Scientist: The target is a response regulator from an unclassified Pseudanabaena, possibly just one domain of it: MPTPEPSVKRLPIILVVEDAPDNLALIVQIFDGSGYIIQAVHDGIAAMTWLEQNLPDLILLDLSIPAMDGWEVARRVKADRRTADIPIVAITANAMLGDKEAAIAAGCNDYLPKPLDIEQLENRVKYWLSQKSSGDKATSKDLGS

The starting design is a 63-residue minibinder: MRSQLYRLDLYKDGESIPVFSLEVLVPATPTADYKISKLARKFEKYYEELEGAKFHMKVIKQN

Predicted starting complex, target first:
Amino acid sequence: MPTPEPSVKRLPIILVVEDAPDNLALIVQIFDGSGYIIQAVHDGIAAMTWLEQNLPDLILLDLSIPAMDGWEVARRVKADRRTADIPIVAITANAMLGDKEAAIAAGCNDYLPKPLDIEQLENRVKYWLSQKSSGDKATSKDLGS
Amino acid sequence: MRSQLYRLDLYKDGESIPVFSLEVLVPATPTADYKISKLARKFEKYYEELEGAKFHMKVIKQN
Repeated sequence: MPTPEPSVKRLPIILVVEDAPDNLALIVQIFDGSGYIIQAVHDGIAAMTWLEQNLPDLILLDLSIPAMDGWEVARRVKADRRTADIPIVAITANAMLGDKEAAIAAGCNDYLPKPLDIEQLENRVKYWLSQKSSGDKATSKDLGS
Repeated sequence: MRSQLYRLDLYKDGESIPVFSLEVLVPATPTADYKISKLARKFEKYYEELEGAKFHMKVIKQN
């Protein structure tokens, strides 16, 4: 039975894992007014603790967080069937330090370098959220007529 | 497409040392300055509500 209830459709929840208060504030302000709920945590342990009780629609993951490194967070999320389908967009401080390779190995779906490009960040988040919310939508666009 | 780099320095009014400095990239299009100014105002309002003081953002376009 189709659900014609768009008014009960909740706002997307983005878990942001970022320990630097100024970088976190930047992300919050970029998405202010976008219709997303931003849930912030400051390290990998806090991220995993939050995920024990909650499911976000997308994770923005700074790879340089303390306590538990960012790729360990990504690996645990992708290994757990409850959270494995949640898109992870990694944020890297320096792509030349192997962070990209580690993020890919851990199963991150995407990555963005610092300094953040506002439009790239907005578009990547919108893209990954649209993939999750459009589960009945075919993504094949090679239908030549 | 080229991106334009901006530095954002947030000041509490009356102080000469910024609370923080950040770098962000915006696509180098005619709307870049508008987009960054809108972000800067959001920062000012956020910190004004958080701290109960006036703040201003200095936006520095980098070459």

Where do they meet?

Colleague: The binder's second strand pairs with the target's backbone at Leu116 and Ile118, beside Pro115 and the acidic Asp117 and Glu119. The binder's helix lies against the target's Ala25, Leu26, Gln29 and Ile30, with Asp22 and Asp32 on either side. All structures and outcomes here are computed, and none is confirmed by experiment. Each mutant is compared with the template, the best design so far.

Scientist: The binder's Pro27, on the second strand, rests against the target's Glu119. What does P27R do?

Colleague: Predicted affinity is higher, so this becomes the template. Arg27 keeps the contact and adds a backbone hydrogen bond to Glu119. Proline has no amide hydrogen to donate, and a positive charge probably suits this acidic patch too.

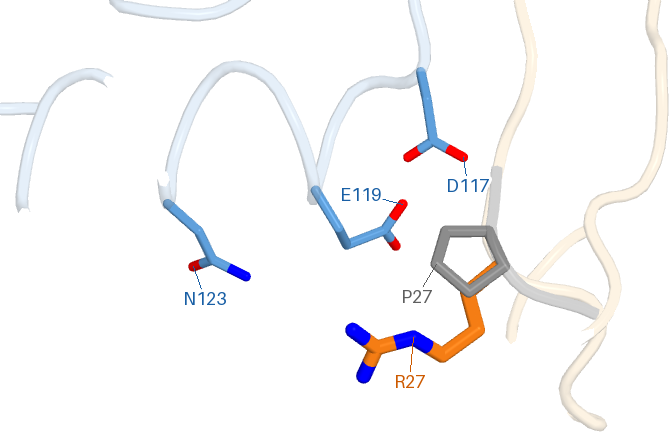
P27R near the target's Asp117, Glu119 and Asn123, with the old side chain gray, the new one orange and target residues blue. These views use one predicted model apiece and draw its polar contacts as dashes; the text counts only contacts that most of the models share.

Scientist: On the same strand, Leu22 touches the target's Asp22, Asn23 and Leu26. How about L22F?

Colleague: It scores below the template. Phe22 retains only Leu26, which suggests the rigid ring fits this spot less well.

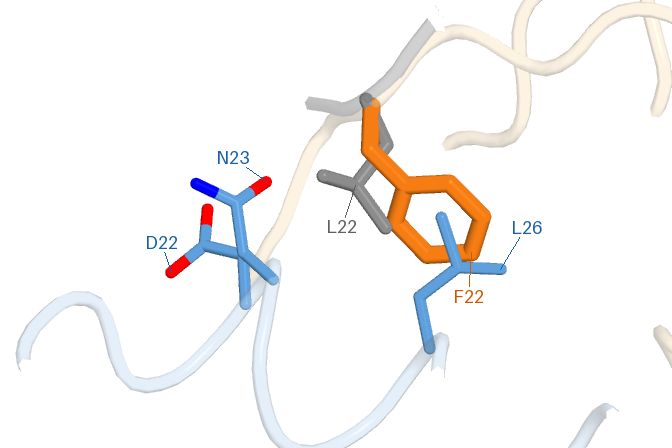
L22F with the target's Asp22, Asn23 and Leu26.

Scientist: In the binder's helix, Tyr46 lies against the target's Gln29. And Y46L?

Colleague: That is predicted to diminish binding. Leu46 only grazes the target's Ala25 and Gln29, probably lacking the ring's reach and broad face.

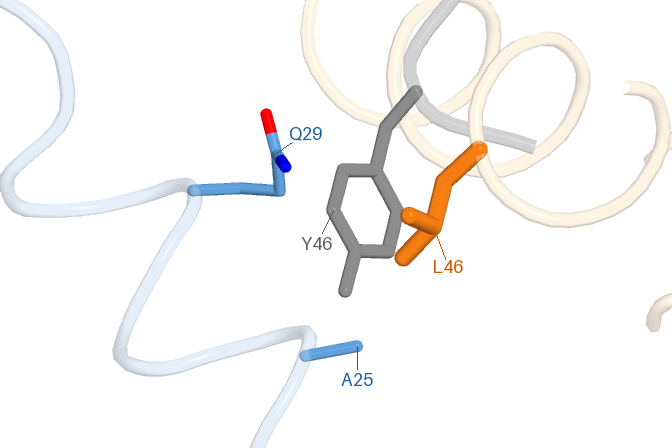
Y46L with the target's Ala25 and Gln29.

Scientist: What about R27D/L39Q? Arg27 contacts the target's Glu119, and Leu39, in the helix, its Gln29.

Colleague: Predicted affinity is much lower. Asp27 keeps the backbone bond but brings negative charge close to the target's Asp117 and Glu119. Gln39 sets a polar group against its hydrophobic Leu26 and Ile118. Either could be costly.

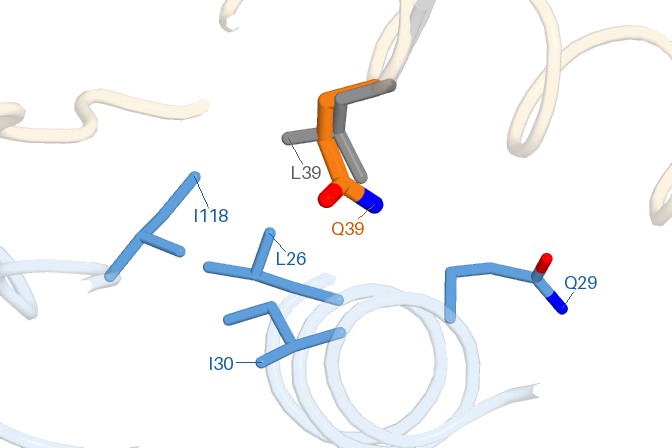
L39Q with the target's Leu26, Gln29, Ile30 and Ile118.

Scientist: Leu25 makes the strand pairing and touches the target's Pro115 and Asp117, while Phe43 covers its Ala25, Leu26 and Gln29. How does L25F/F43Q fare?

Colleague: It scores below the template. Phe25 preserves leucine's contacts, but Gln43 loses the target's Leu26, as does the binder's Val24. Poorer cover of that leucine may be responsible, though the two mutations can't be separated.

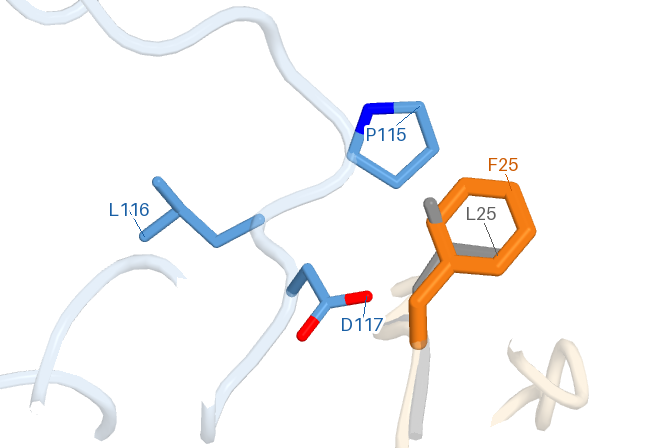
L25F with the target's Pro115, Leu116 and Asp117.

Scientist: And F20R/Y47I? The strand's Phe20 meets the target's Asp22, and the helix's Tyr47 its Ala25.

Colleague: The pair is predicted to diminish binding. Arg20 still touches Asp22 but forms no salt bridge, and Ile47 hardly reaches Ala25. Losing either aromatic ring could matter.

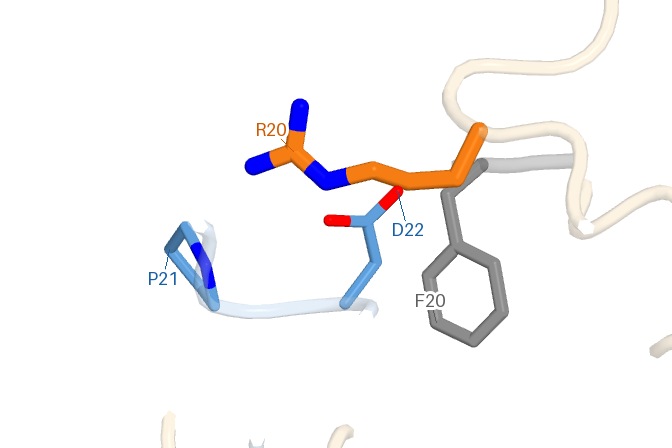
F20R with the target's Pro21 and Asp22.

Scientist: F43Y adds just a hydroxyl to the ring over the target's Ala25, Leu26 and Gln29. What happens?

Colleague: Predicted affinity is far lower. Tyr43 keeps those contacts and even hydrogen-bonds to the backbone of the target's Asp22, so the contacts don't explain the drop. Perhaps burying the hydroxyl costs more than the bond returns.

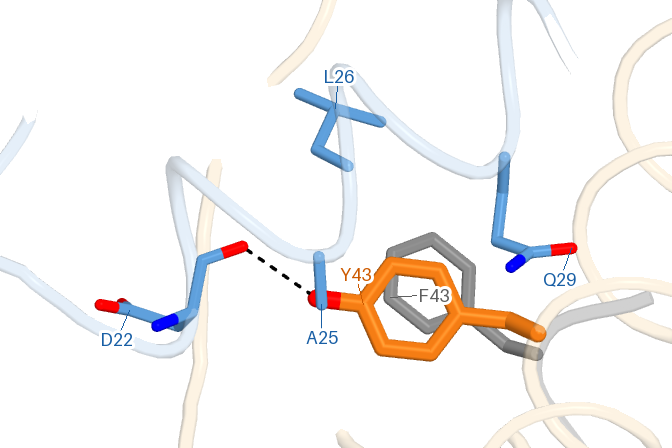
F43Y with the target's Asp22, Ala25, Leu26 and Gln29.

Scientist: The strand's Glu23 leans on the target's Pro115. What of E23F?

Colleague: It scores about level with the template, which stays. Phe23 touches the same proline, so this position seems tolerant.

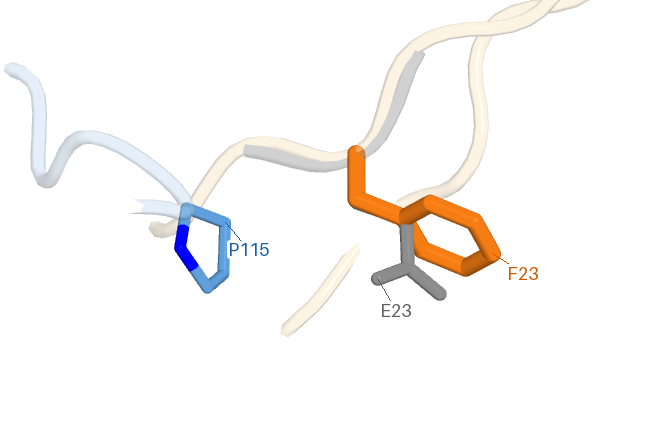
E23F with the target's Pro115.

Scientist: Take L39F/Y47V, where Leu39 touches the target's Gln29 and Tyr47 its Ala25.

Colleague: Predicted affinity is essentially unchanged, and the template stands. Phe39 spreads across the target's Leu26, Gln29, Ile30 and Ile118. However, Val47 makes no lasting contact, and the binder's Val24 and Val26 lose Leu26 and Ile118, respectively. Gains and losses may cancel.

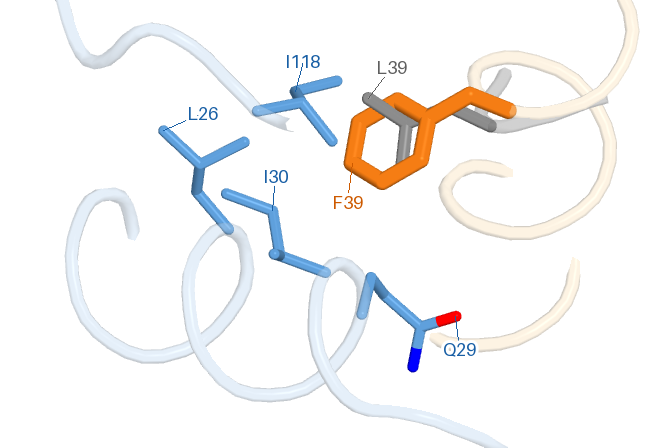
L39F with the target's Leu26, Gln29, Ile30 and Ile118.

Scientist: The helix's Lys42 touches the target's Gln29 and hydrogen-bonds to the backbone of its Asp32. What does K42H give?

Colleague: Lower predicted affinity. His42 keeps Gln29 but loses the hydrogen bond. Shorter and mostly neutral, histidine is probably a poorer partner for that acidic loop.

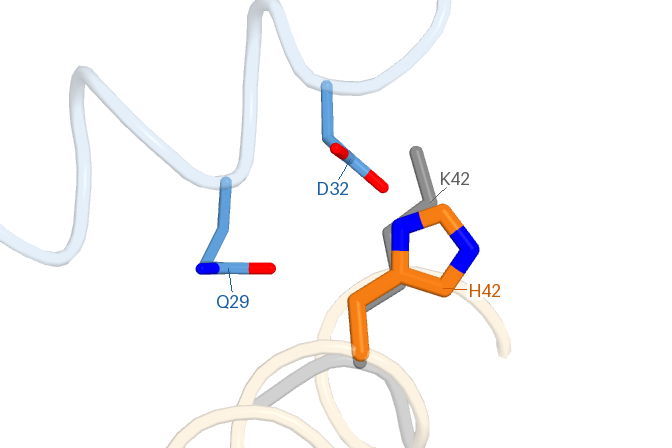
K42H with the target's Gln29 and Asp32.

Scientist: How about F20L/L25R? Phe20 touches the target's Asp22, and Leu25 pairs with its backbone between Pro115 and Ile118, also contacting Asp117.

Colleague: This is predicted to boost binding, and both mutations enter the template. Leu20 still meets Asp22. Arg25 gives up Pro115 but keeps the pairing and Asp117. The binder's Ser21 gains a backbone hydrogen bond to Asp22, while its Ser3 loses a hydrogen bond to Asp117. Positive charge by Asp117 plausibly helps, but neither mutation is tested alone.

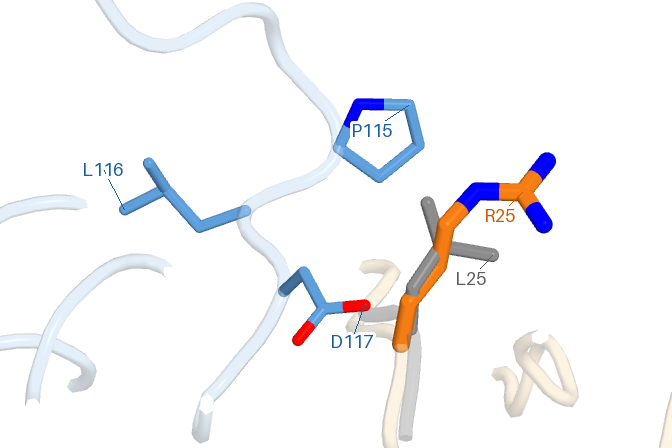
L25R with the target's Pro115, Leu116 and Asp117.

Scientist: Phe43 still covers the target's Ala25, Leu26 and Gln29, and Tyr47 now only brushes Ala25. What about F43Y/Y47E?

Colleague: It scores below the template. Tyr43 again bonds to the backbone of the target's Asp22, and Glu47 finds no stable partner. The binder's Leu22 and Val24 both lose the target's Leu26. That fits the earlier tyrosine result, although Glu47 may contribute.

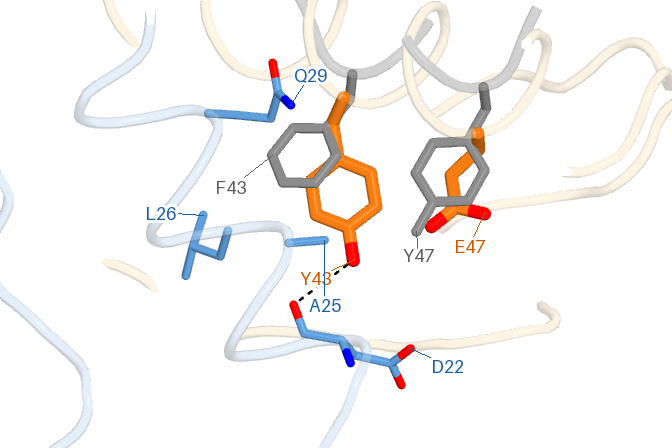
F43Y/Y47E with the target's Asp22, Ala25, Leu26 and Gln29.

Scientist: With those same helix contacts, and Leu20 on the target's Asp22, how does L20F/F43I/Y47W do?

Colleague: Predicted affinity is higher, making this the template. The restored Phe20 touches Asp22, Ile43 keeps all of Phe43's partners, and Trp47 extends over the target's Pro21, Asp22 and Ala25. The binder's Lys42 also gains a salt bridge to the target's Asp32. Tryptophan's broad face is an appealing explanation, but the credit belongs to the set.

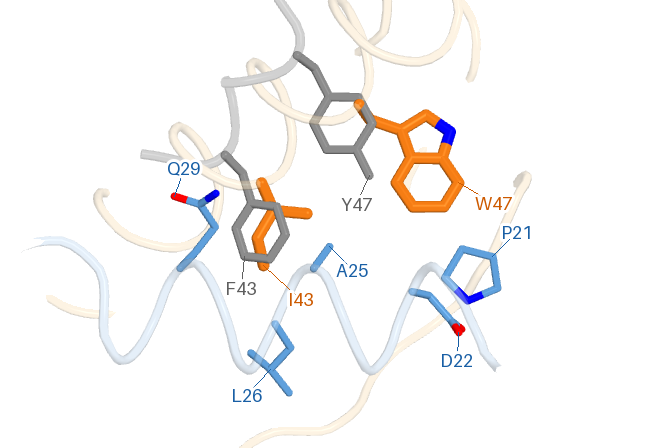
F43I/Y47W with the target's Pro21, Asp22, Ala25, Leu26 and Gln29.

Scientist: Now Tyr46 lies on the target's Ala25 and Gln29, with Phe20 on its Asp22. And F20L/Y46Q?

Colleague: Together they are predicted to diminish binding. Leu20 keeps Asp22, and Gln46 trades the ring's packing for a hydrogen bond to Gln29. The binder's Leu39, Ile43 and Trp47 also lose contacts. As with Y46L, the missing ring may matter, though Leu20 could share the blame.

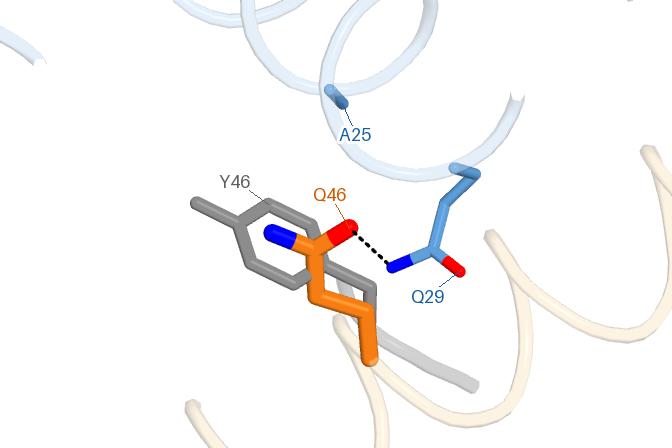
Y46Q with the target's Ala25 and Gln29.

Scientist: What about L22V/R25D/R27H? Leu22 touches the target's Asp22 and Asn23, and the arginines its Asp117 and Glu119.

Colleague: That scores far below the template. Val22 exchanges Asn23 for the target's Leu26, and the binder's Trp47 loses the target's Pro21 and Asp22. The backbone bonds at binder positions 25 and 27 survive, but two positive charges vanish and an acid sits beside Asp117. Charge is a likely cause, though it isn't isolated.

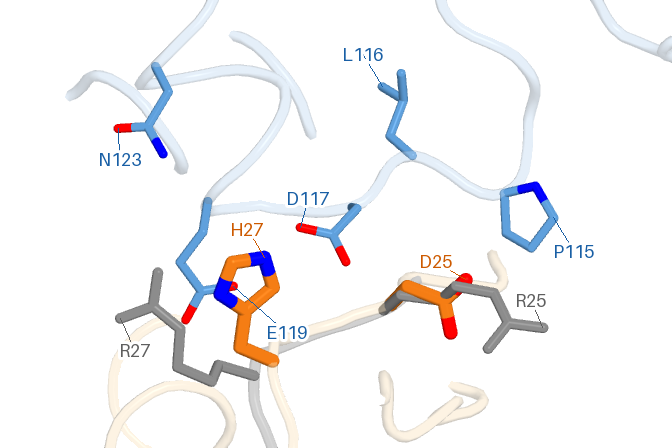
R25D/R27H with the target's Pro115, Leu116, Asp117, Glu119 and Asn123.

Scientist: And L22I, at that same leucine against the target's Asp22 and Asn23?

Colleague: Predicted affinity is about the same, so leucine stays. Ile22 keeps both contacts and adds the target's Leu26, while the binder's Trp47 loses Asp22. Either aliphatic shape seems to fit.

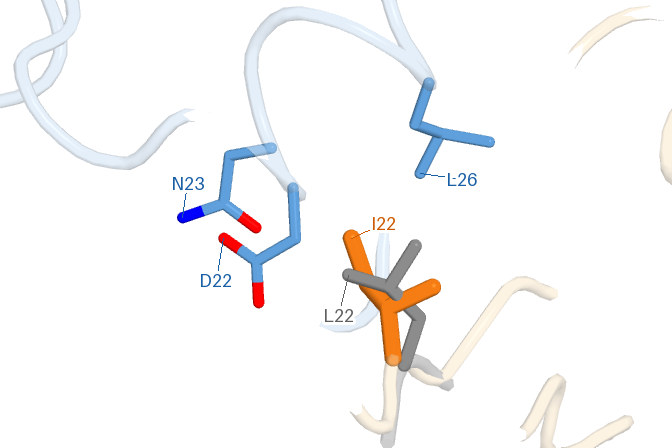
L22I with the target's Asp22, Asn23 and Leu26.

Scientist: Which design comes out best overall?

Colleague: The one carrying L25R/P27R/F43I/Y47W. It scores far above the start, with a confidently predicted interface: MRSQLYRLDLYKDGESIPVFSLEVRVRATPTADYKISKLARKIEKYWEELEGAKFHMKVIKQN

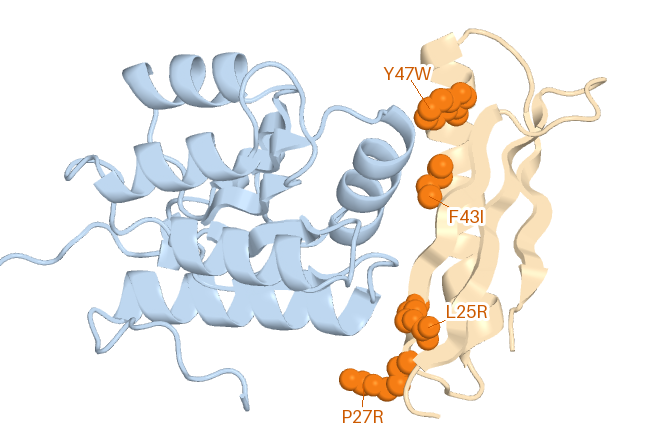
The final complex, with the target pale blue, the binder pale orange and side chains that differ from the start as orange spheres.

Scientist: So what does this target want from a binder?

Colleague: The predictions favor a strand paired with the target's Leu116 and Ile118, with arginines at binder positions 25 and 27 beside the acidic Asp117 and Glu119. Around the target's Leu26 and Ile118, they favor hydrophobic side chains: the binder's Val24, Val26, Leu39 and Ile43, with leucine or isoleucine at 22. Along the helix, they favor Lys42 toward the target's Asp32, Tyr46 over its Gln29 and Trp47 over its Pro21 and Ala25. Support for Arg25, Ile43 and Trp47 comes only from combined mutations.

They disfavor phenylalanine at binder position 22, histidine at 42, tyrosine at 43 and leucine at 46. Mutants with an acid at 25 or 27, or glutamine at 39, 43 or 46, also score below their templates, though always alongside other mutations. In these models, a new hydrogen bond is no guarantee of a gain.